The target is a thioredoxin-like fold domain-containing protein from Pseudomonadota.

Target sequence: MRPLKESLAGLALAALLMLGAAPARSTDLPPAADLRAEADLRAEAEQARRQGGPLIVIYSRRDCKYCETVKRDYLQPLTANPRYRQQVLVRQINQDSAAPLTDFRGQPSSHARFAADEKIKLVPVVAFYGPNGRRLAEPIVGARLPDFYQGYLEEAIEQSIGALQAR

Starting minibinder sequence: SEEELKRRILRKLAEIYARKKGGRRFSFQSLHEFAEKMYIKLGFSPEEARRLLRKQFKELRRLFRKYRRRQ

A model of the two together, with the target as the first chain:
Amino acid sequence: MRPLKESLAGLALAALLMLGAAPARSTDLPPAADLRAEADLRAEAEQARRQGGPLIVIYSRRDCKYCETVKRDYLQPLTANPRYRQQVLVRQINQDSAAPLTDFRGQPSSHARFAADEKIKLVPVVAFYGPNGRRLAEPIVGARLPDFYQGYLEEAIEQSIGALQAR
Amino acid sequence: SEEELKRRILRKLAEIYARKKGGRRFSFQSLHEFAEKMYIKLGFSPEEARRLLRKQFKELRRLFRKYRRRQ
Repeated sequence: MRPLKESLAGLALAALLMLGAAPARSTDLPPAADLRAEADLRAEAEQARRQGGPLIVIYSRRDCKYCETVKRDYLQPLTANPRYRQQVLVRQINQDSAAPLTDFRGQPSSHARFAADEKIKLVPVVAFYGPNGRRLAEPIVGARLPDFYQGYLEEAIEQSIGALQAR
Repeated sequence: SEEELKRRILRKLAEIYARKKGGRRFSFQSLHEFAEKMYIKLGFSPEEARRLLRKQFKELRRLFRKYRRRQ
């Protein structure tokens, strides 16, 4: 959902309808709707396995400029990429959030507690999971060498696919 | 020549890293960060090290895979 100014809520319906009817004709793509907050890691990891690829989790937090860069420039385009969009699931865990989630064992947890259990200290981290929380590839930690980030992502996905196909 | 020296350095970096990892899981991120650190130890500035890595990353990956298979 795009943020709209609350000042528009009290305006004439024509103004609200024009804003709602005026498409975002900007040159930037809309944010990927599929960068959802994770809610059920066990179910999502199994769904990704059925699709033949990893559950990709970005660990993020509020006020993380590098996290937004990774989501916008690398993860959102991944969900639109014909090579990968049908093989991966992409989800977000907010290290600073008490929002509930079900962990890989089917147990109740929260975003913050699960991130701590996974020893996430600094964000962004992008991790690659299979069923039962199996790490299918090394996580991508930080964004220190951004020119290479796409290549890191593609290699991790390929390793993840290979790991799921190996016994 | 300078190009020959650069190629020799690149081969050594790939070989060292492949031996360090053995059969363990790897990532290209960790390989590239290792190479950047080694260039800095050899006297390149961080910016020069990144520039050199941009020129060499495909060959670095190729050599790493080659040496990994020899183990």

All structures and binding effects here are computed rather than measured, and they may be mistaken.

Round 1 makes Arg50Leu in helix 3 of the binder, where the arginine rests against the target's Leu145. Once this variant is adopted, the binder is predicted to bind more tightly. Leu50 only grazes target Leu145 and Phe148, so the benefit may come from removing a positive charge beside a hydrophobic patch and near target Arg144. This design becomes the incumbent, the best so far, on which the next mutation is made.

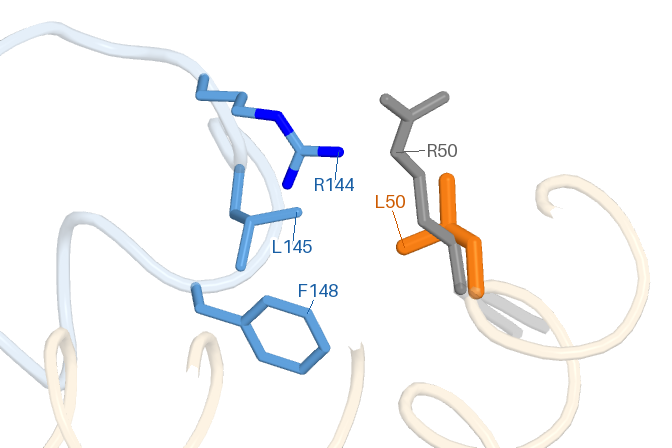
Arg50Leu with target Arg144, Leu145 and Phe148, showing the old side chain in gray, the new one in orange and the target's residues in blue. Dashes in these pictures mark polar contacts in a single prediction; the text goes by what most predictions agree on, which may be fewer bonds.

Round 2 tries Lys6Leu in helix 1, where the lysine has no lasting contact with the target. The predicted consequence is greatly strengthened binding. Leu6 stays off the target too, but the salt bridge to target Glu138 passes from binder Lys21 to Arg25, binder Ser27 loses its hydrogen bond to that glutamate, and binder Glu33 settles against target Arg144 and Leu145. The effect is presumably indirect, perhaps through how the binder's helices pack together. Leu6 joins Leu50 in the incumbent.

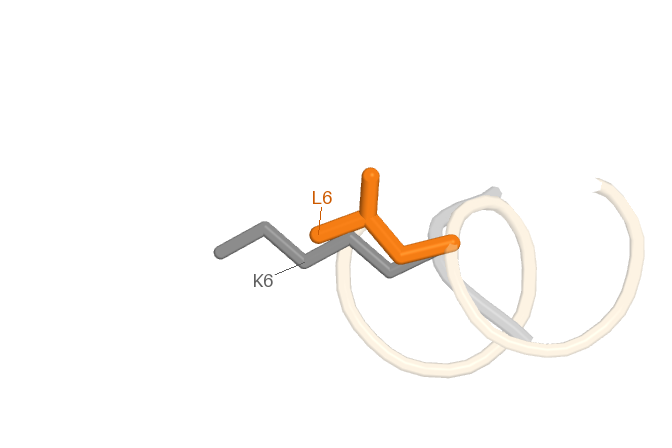
Lys6Leu, with the old binder laid onto the new pose and no target residue close enough to draw.

Round 3 brings Glu33Lys to helix 2. The glutamate lies against target Arg144 and Leu145 and hydrogen-bonds to the Arg144 backbone. The binder bearing this mutation is computed to engage the target far less tightly than the incumbent does. The pose shifts, Lys33 merely brushes target Val141, and binder Arg25 loses its salt bridge to target Glu138. Putting a positive charge next to the target's arginine is the likely cause.

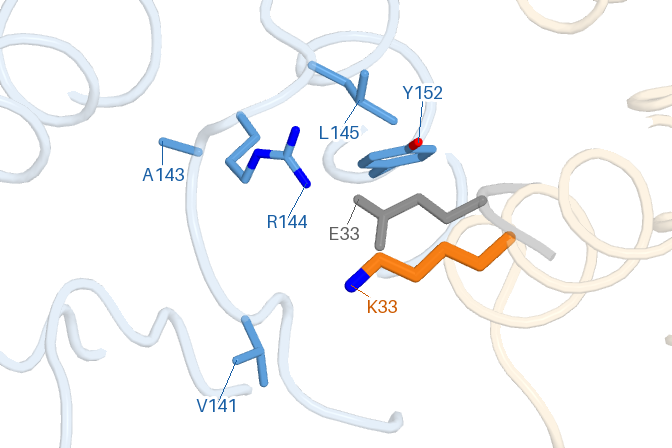
Glu33Lys with target Val141, Ala143, Arg144, Leu145 and Tyr152.

Round 4 tests Leu53Val in helix 3, where the leucine makes only glancing contact with target Phe148. Swap in the valine and the design ends up a much weaker binder in the prediction. Val53 still skims Phe148, but the pose moves, breaking binder Arg25's salt bridge and lifting binder Glu33 off target Arg144 and Leu145. The direct contact explains little; a shorter, beta-branched residue may disturb the helix or its packing within the binder.

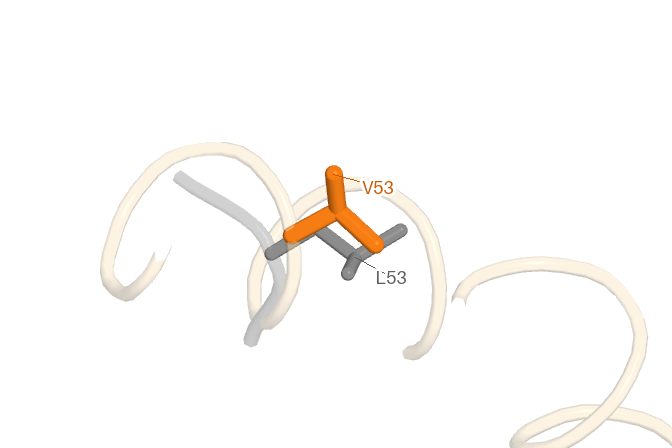
Leu53Val, with the old binder laid onto the new pose and no target residue near enough to show.

Round 5 puts Arg25Glu into the loop after helix 1. The arginine forms a salt bridge with target Glu138 and a hydrogen bond to the backbone of target Arg135. Swapping in glutamate is expected to leave the design a weaker binder. Glu25 keeps neither interaction and hardly meets Glu138, as one would expect of two like charges. Farther away, binder Arg61 and Arg65 lose their salt bridges to target Glu158.

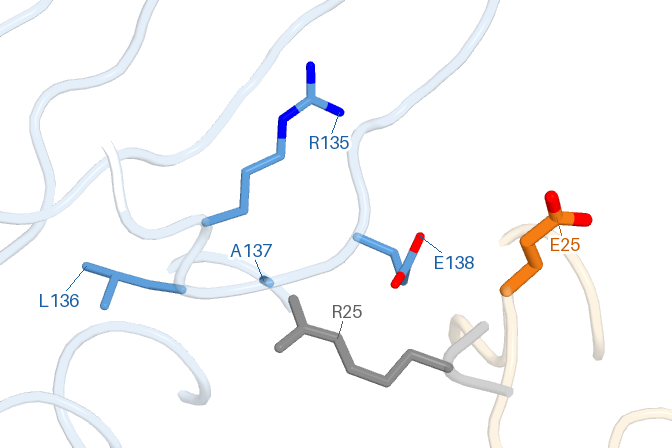
Arg25Glu with target Arg135, Leu136, Ala137 and Glu138.

Round 6 makes Arg61Asn in helix 3, where the arginine pairs with target Glu155 and Glu158. With this variant in place, the binder is modelled to hold the target more loosely. Asn61 hydrogen-bonds to Glu155, but the arginine's salt bridges are gone, as is the one from binder Arg65 to Glu158. This acidic face of the target helix seems to prefer a long, positive side chain to a short, neutral one.

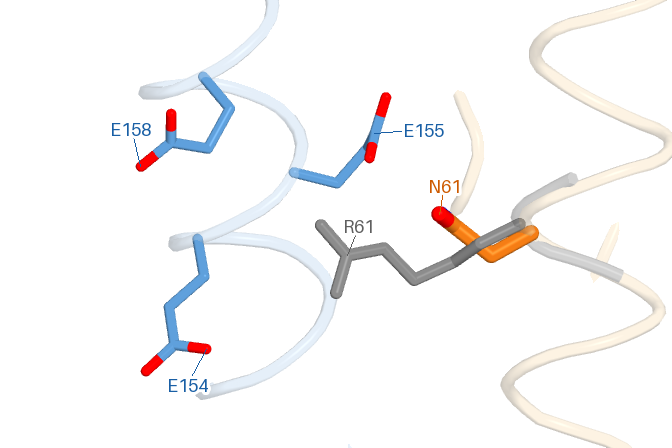
Arg61Asn with target Glu154, Glu155 and Glu158.

Round 7 moves a turn along helix 3 to Phe64Leu, where the ring lies against target Glu155. The computed consequence is weakened binding. Leu64 still contacts Glu155, and binder Arg68 gains a salt bridge to it and a hydrogen bond to target Gln159, while binder Arg65 stops packing against Glu155. The flat phenyl ring probably fits this spot in a way that the new polar contacts cannot replace.

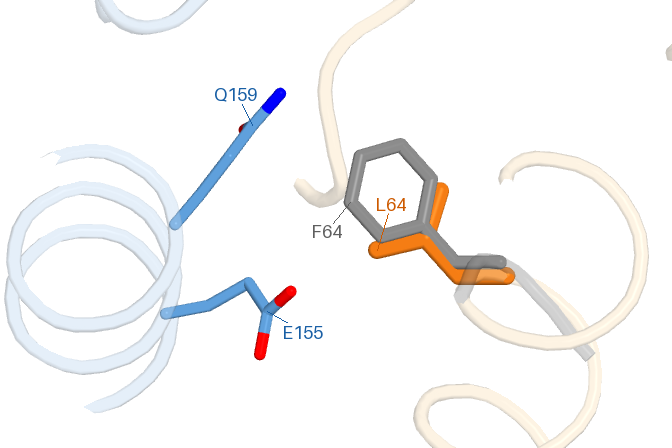
Phe64Leu with target Glu155 and Gln159.

Round 8 introduces Gln29Arg in helix 2. The glutamine nestles against target Ile140 and Tyr152 and hydrogen-bonds to the backbone of target Val141 and Gly142. The binder bearing the arginine is predicted to engage the target far less tightly than the incumbent does. No reliable bound arrangement emerges, so there are no new contacts to read. A longer, charged side chain plausibly cannot fit where the amide meets the backbone.

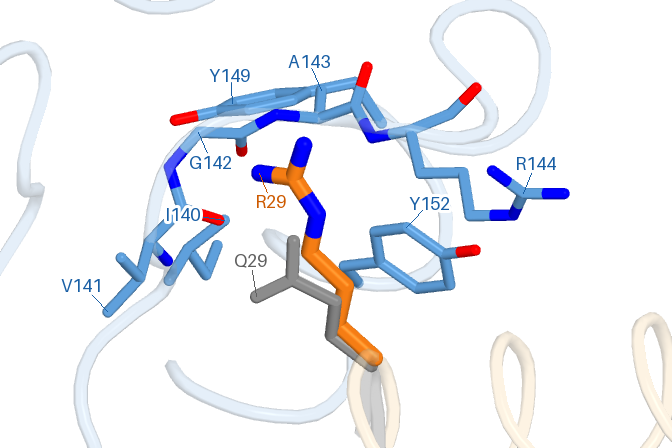
Gln29Arg laid onto the earlier design's pose, with target Ile140 through Arg144, Tyr149 and Tyr152.

Round 9 tries Gln29Val, replacing the same backbone-bonded glutamine with a small hydrophobic residue. Swap it in and the modelled design ends up a far weaker binder. Val29 touches only target Tyr152, and binder Arg25 loses its hydrogen bond to target Arg135. A new salt bridge from binder Glu33 to target Arg144 does not compensate. Valine's side chain cannot hydrogen-bond to the target backbone, which is probably the main loss.

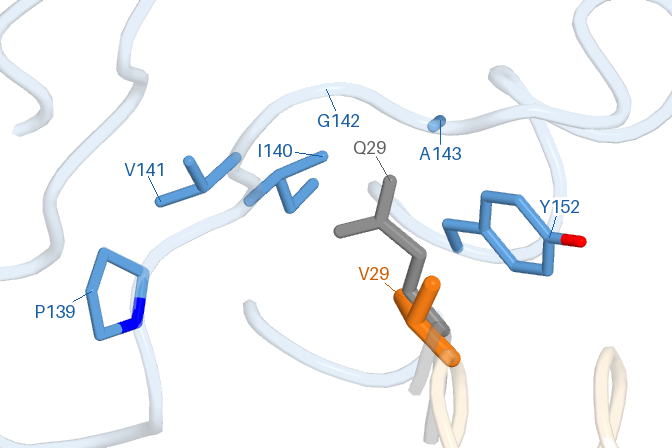
Gln29Val with target Pro139 through Ala143 and Tyr152.

Round 10 turns to Lys12Ala in helix 1, where the lysine makes no persistent contact with the target. Swapping in alanine should, by the prediction, leave the design a stronger binder. Ala12 is also clear of the target, and the contacts do not explain the gain. Alanine favors helices, and dropping a charge from this very basic helix may steady the fold. The incumbent now carries Leu6, Ala12 and Leu50.

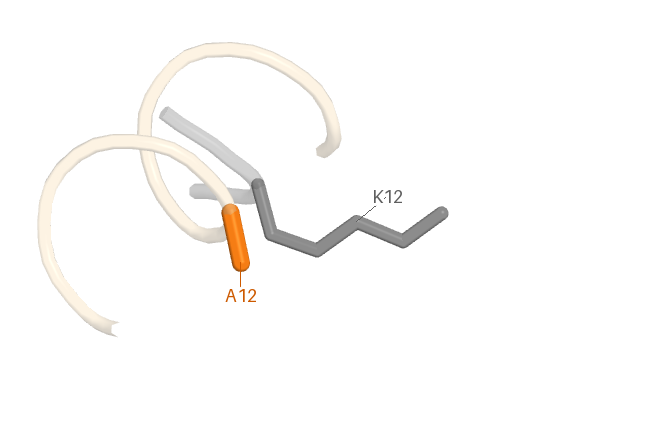
Lys12Ala, with no target residue close enough to draw.

Round 11 makes Phe64Trp, at the binder ring that rests on target Glu155. Once the tryptophan is in place, the binder is predicted to bind more loosely. Trp64 reaches target Gln159 as well as Glu155, but binder Phe28 comes off Glu155, and binder Arg25 loses its hydrogen bond to target Arg135 and its packing against Glu138. The larger ring appears to win its extra contact at the expense of the surrounding fit.

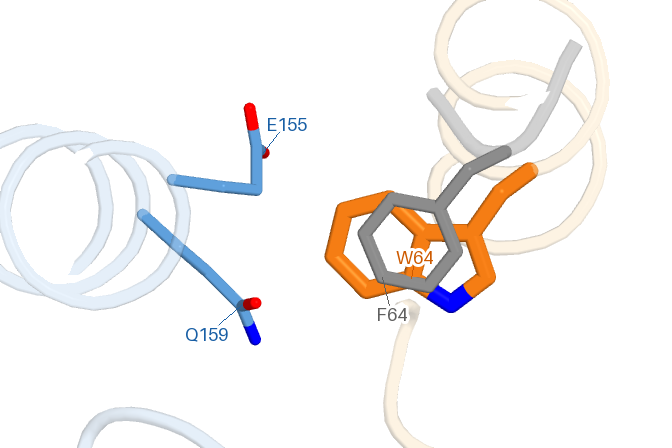
Phe64Trp with target Glu155 and Gln159.

Round 12 tests Phe57His in helix 3, where the phenylalanine covers target Phe148 and Gly151. The modelled consequence is weakened binding. His57 only skims those residues, and binder Glu33 slips off target Leu145, although binder Arg61 picks up a salt bridge to target Glu154. A glycine beside a phenylalanine offers a flat, largely nonpolar surface, which likely suits a phenyl ring better than a smaller, polar imidazole.

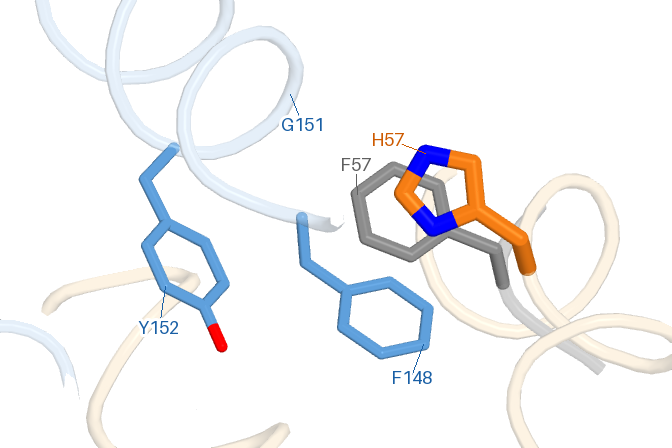
Phe57His with target Phe148, Gly151 and Tyr152.

Round 13 brings Phe64Thr, again replacing the ring that contacts target Glu155. The binder bearing threonine is computed to engage the target far less tightly than the incumbent does. Thr64 has no stable contact with the target, and binder Arg25 loses its hydrogen bond to target Arg135, while binder Arg68 gains one to target Gln159. Leucine and tryptophan keep the Glu155 contact and cost less, suggesting that this position needs bulk and that phenylalanine has the best shape of those tried.

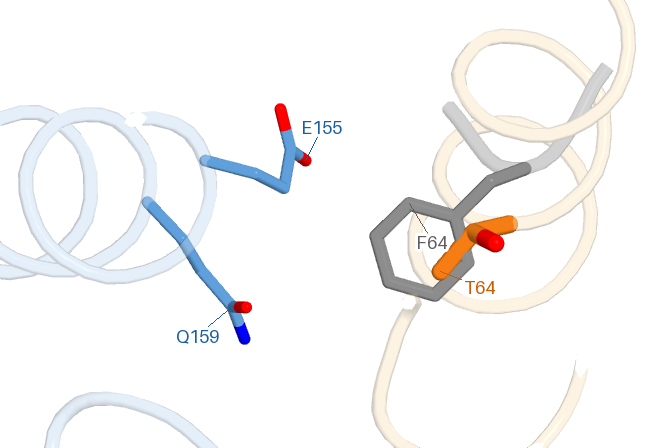
Phe64Thr with target Glu155 and Gln159.

Round 14 makes Lys37Ser in helix 2, where the lysine lies alongside target Arg144. Swap in serine and the design is predicted to end up binding much like the incumbent. Ser37 hydrogen-bonds to Arg144, and the backbone of binder Glu33 now does too. Trading packing for hydrogen bonds seems to come out about even, and the incumbent keeps Lys37.

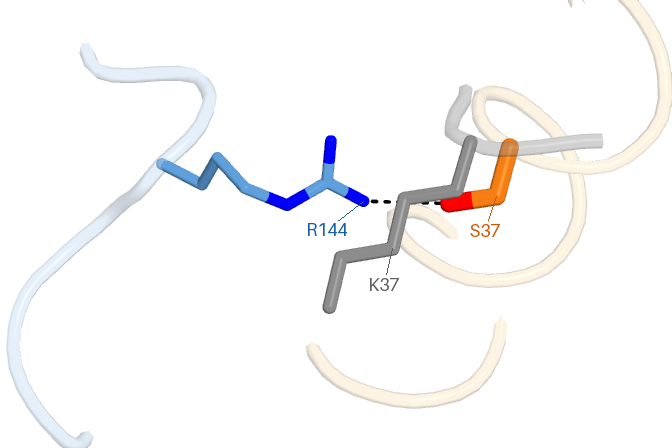
Lys37Ser with target Arg144.

Round 15 revisits Gln29Val, now with Ala12 in the binder. Here the glutamine sits against target Ile140 and Tyr152 and hydrogen-bonds to the Val141 backbone. Swapping in valine is expected to leave the design a much weaker binder. This time Val29 keeps the packing against both Ile140 and Tyr152, but the hydrogen bond is gone, and binder Arg25 again lets go of target Arg135. This strengthens the inference that hydrophobic contact cannot stand in for the amide.

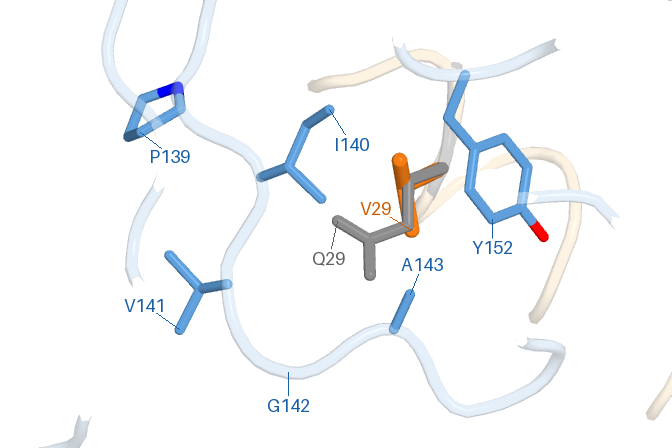
Gln29Val in the Ala12 background, with target Pro139 through Ala143 and Tyr152.

Round 16 tries Arg54Asn in helix 3. The arginine forms a salt bridge with target Asp147 and leans on target Phe148. With this variant in place, the binder is computed to bind more loosely. Asn54 keeps the Phe148 contact but not the salt bridge, and binder Glu33 comes away from target Leu145. The missing charge pair is the simplest explanation, and Arg54 stays.

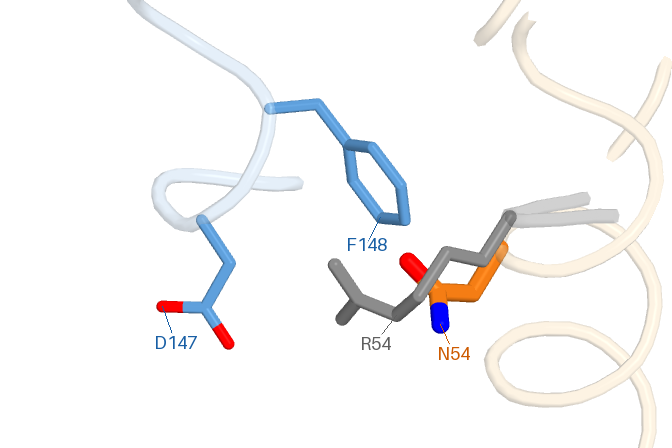
Arg54Asn with target Asp147 and Phe148.

The best design overall is the incumbent from round 10, carrying Lys6Leu, Lys12Ala and Arg50Leu. It is predicted to bind far better than the starting design, and its interface is modelled with confidence.

Final sequence: SEEELLRRILRALAEIYARKKGGRRFSFQSLHEFAEKMYIKLGFSPEEALRLLRKQFKELRRLFRKYRRRQ

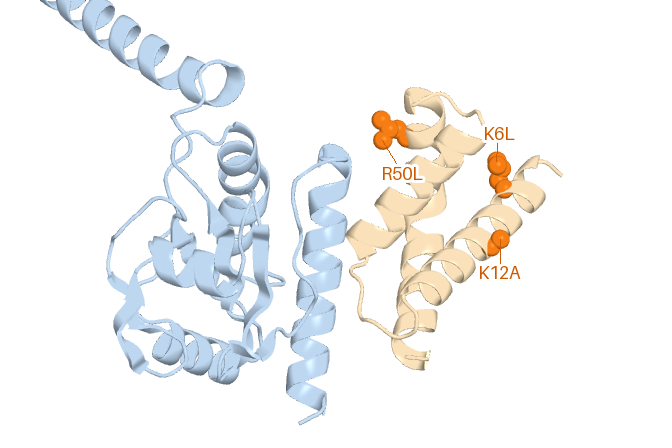
The whole final complex, with the target in pale blue, the binder in pale orange and the side chains that differ from the start as orange spheres.

Against the target's loop, the predictions favor well-placed polar side chains. Binder position 29 wants a glutamine that hydrogen-bonds to the backbone at target Val141 while packing against Ile140 and Tyr152. On either side the charges should be complementary, with binder Arg25 facing target Glu138, and binder Glu33 and Glu36 facing target Arg144. Binder position 37 accepts lysine or serine.

Along the target's helix, the predictions favor arginines for the acids and phenyl rings for packing. Binder Arg54 pairs with target Asp147, and binder Arg61 and Arg65 with target Glu155 and Glu158. Binder Phe57 covers target Phe148 and Gly151, binder Phe64 rests on target Glu155, and binder Phe28 and His32 meet target Tyr152. The case for binder Phe28, His32, Glu36 and Arg65 rests on modelled contacts alone, since none is mutated.

The predicted gains all come from replacing lysine or arginine with leucine or alanine at the edge of the interface or away from it. Light contact does not make a position free to change, however, as valine in place of binder Leu53 shows. The other changes to avoid in the binder are reversing the charge at 25 or 33, trading the arginine at 54 or 61 for a short neutral residue, altering the size or polarity of the phenylalanines at 57 and 64, and giving up the amide of Gln29.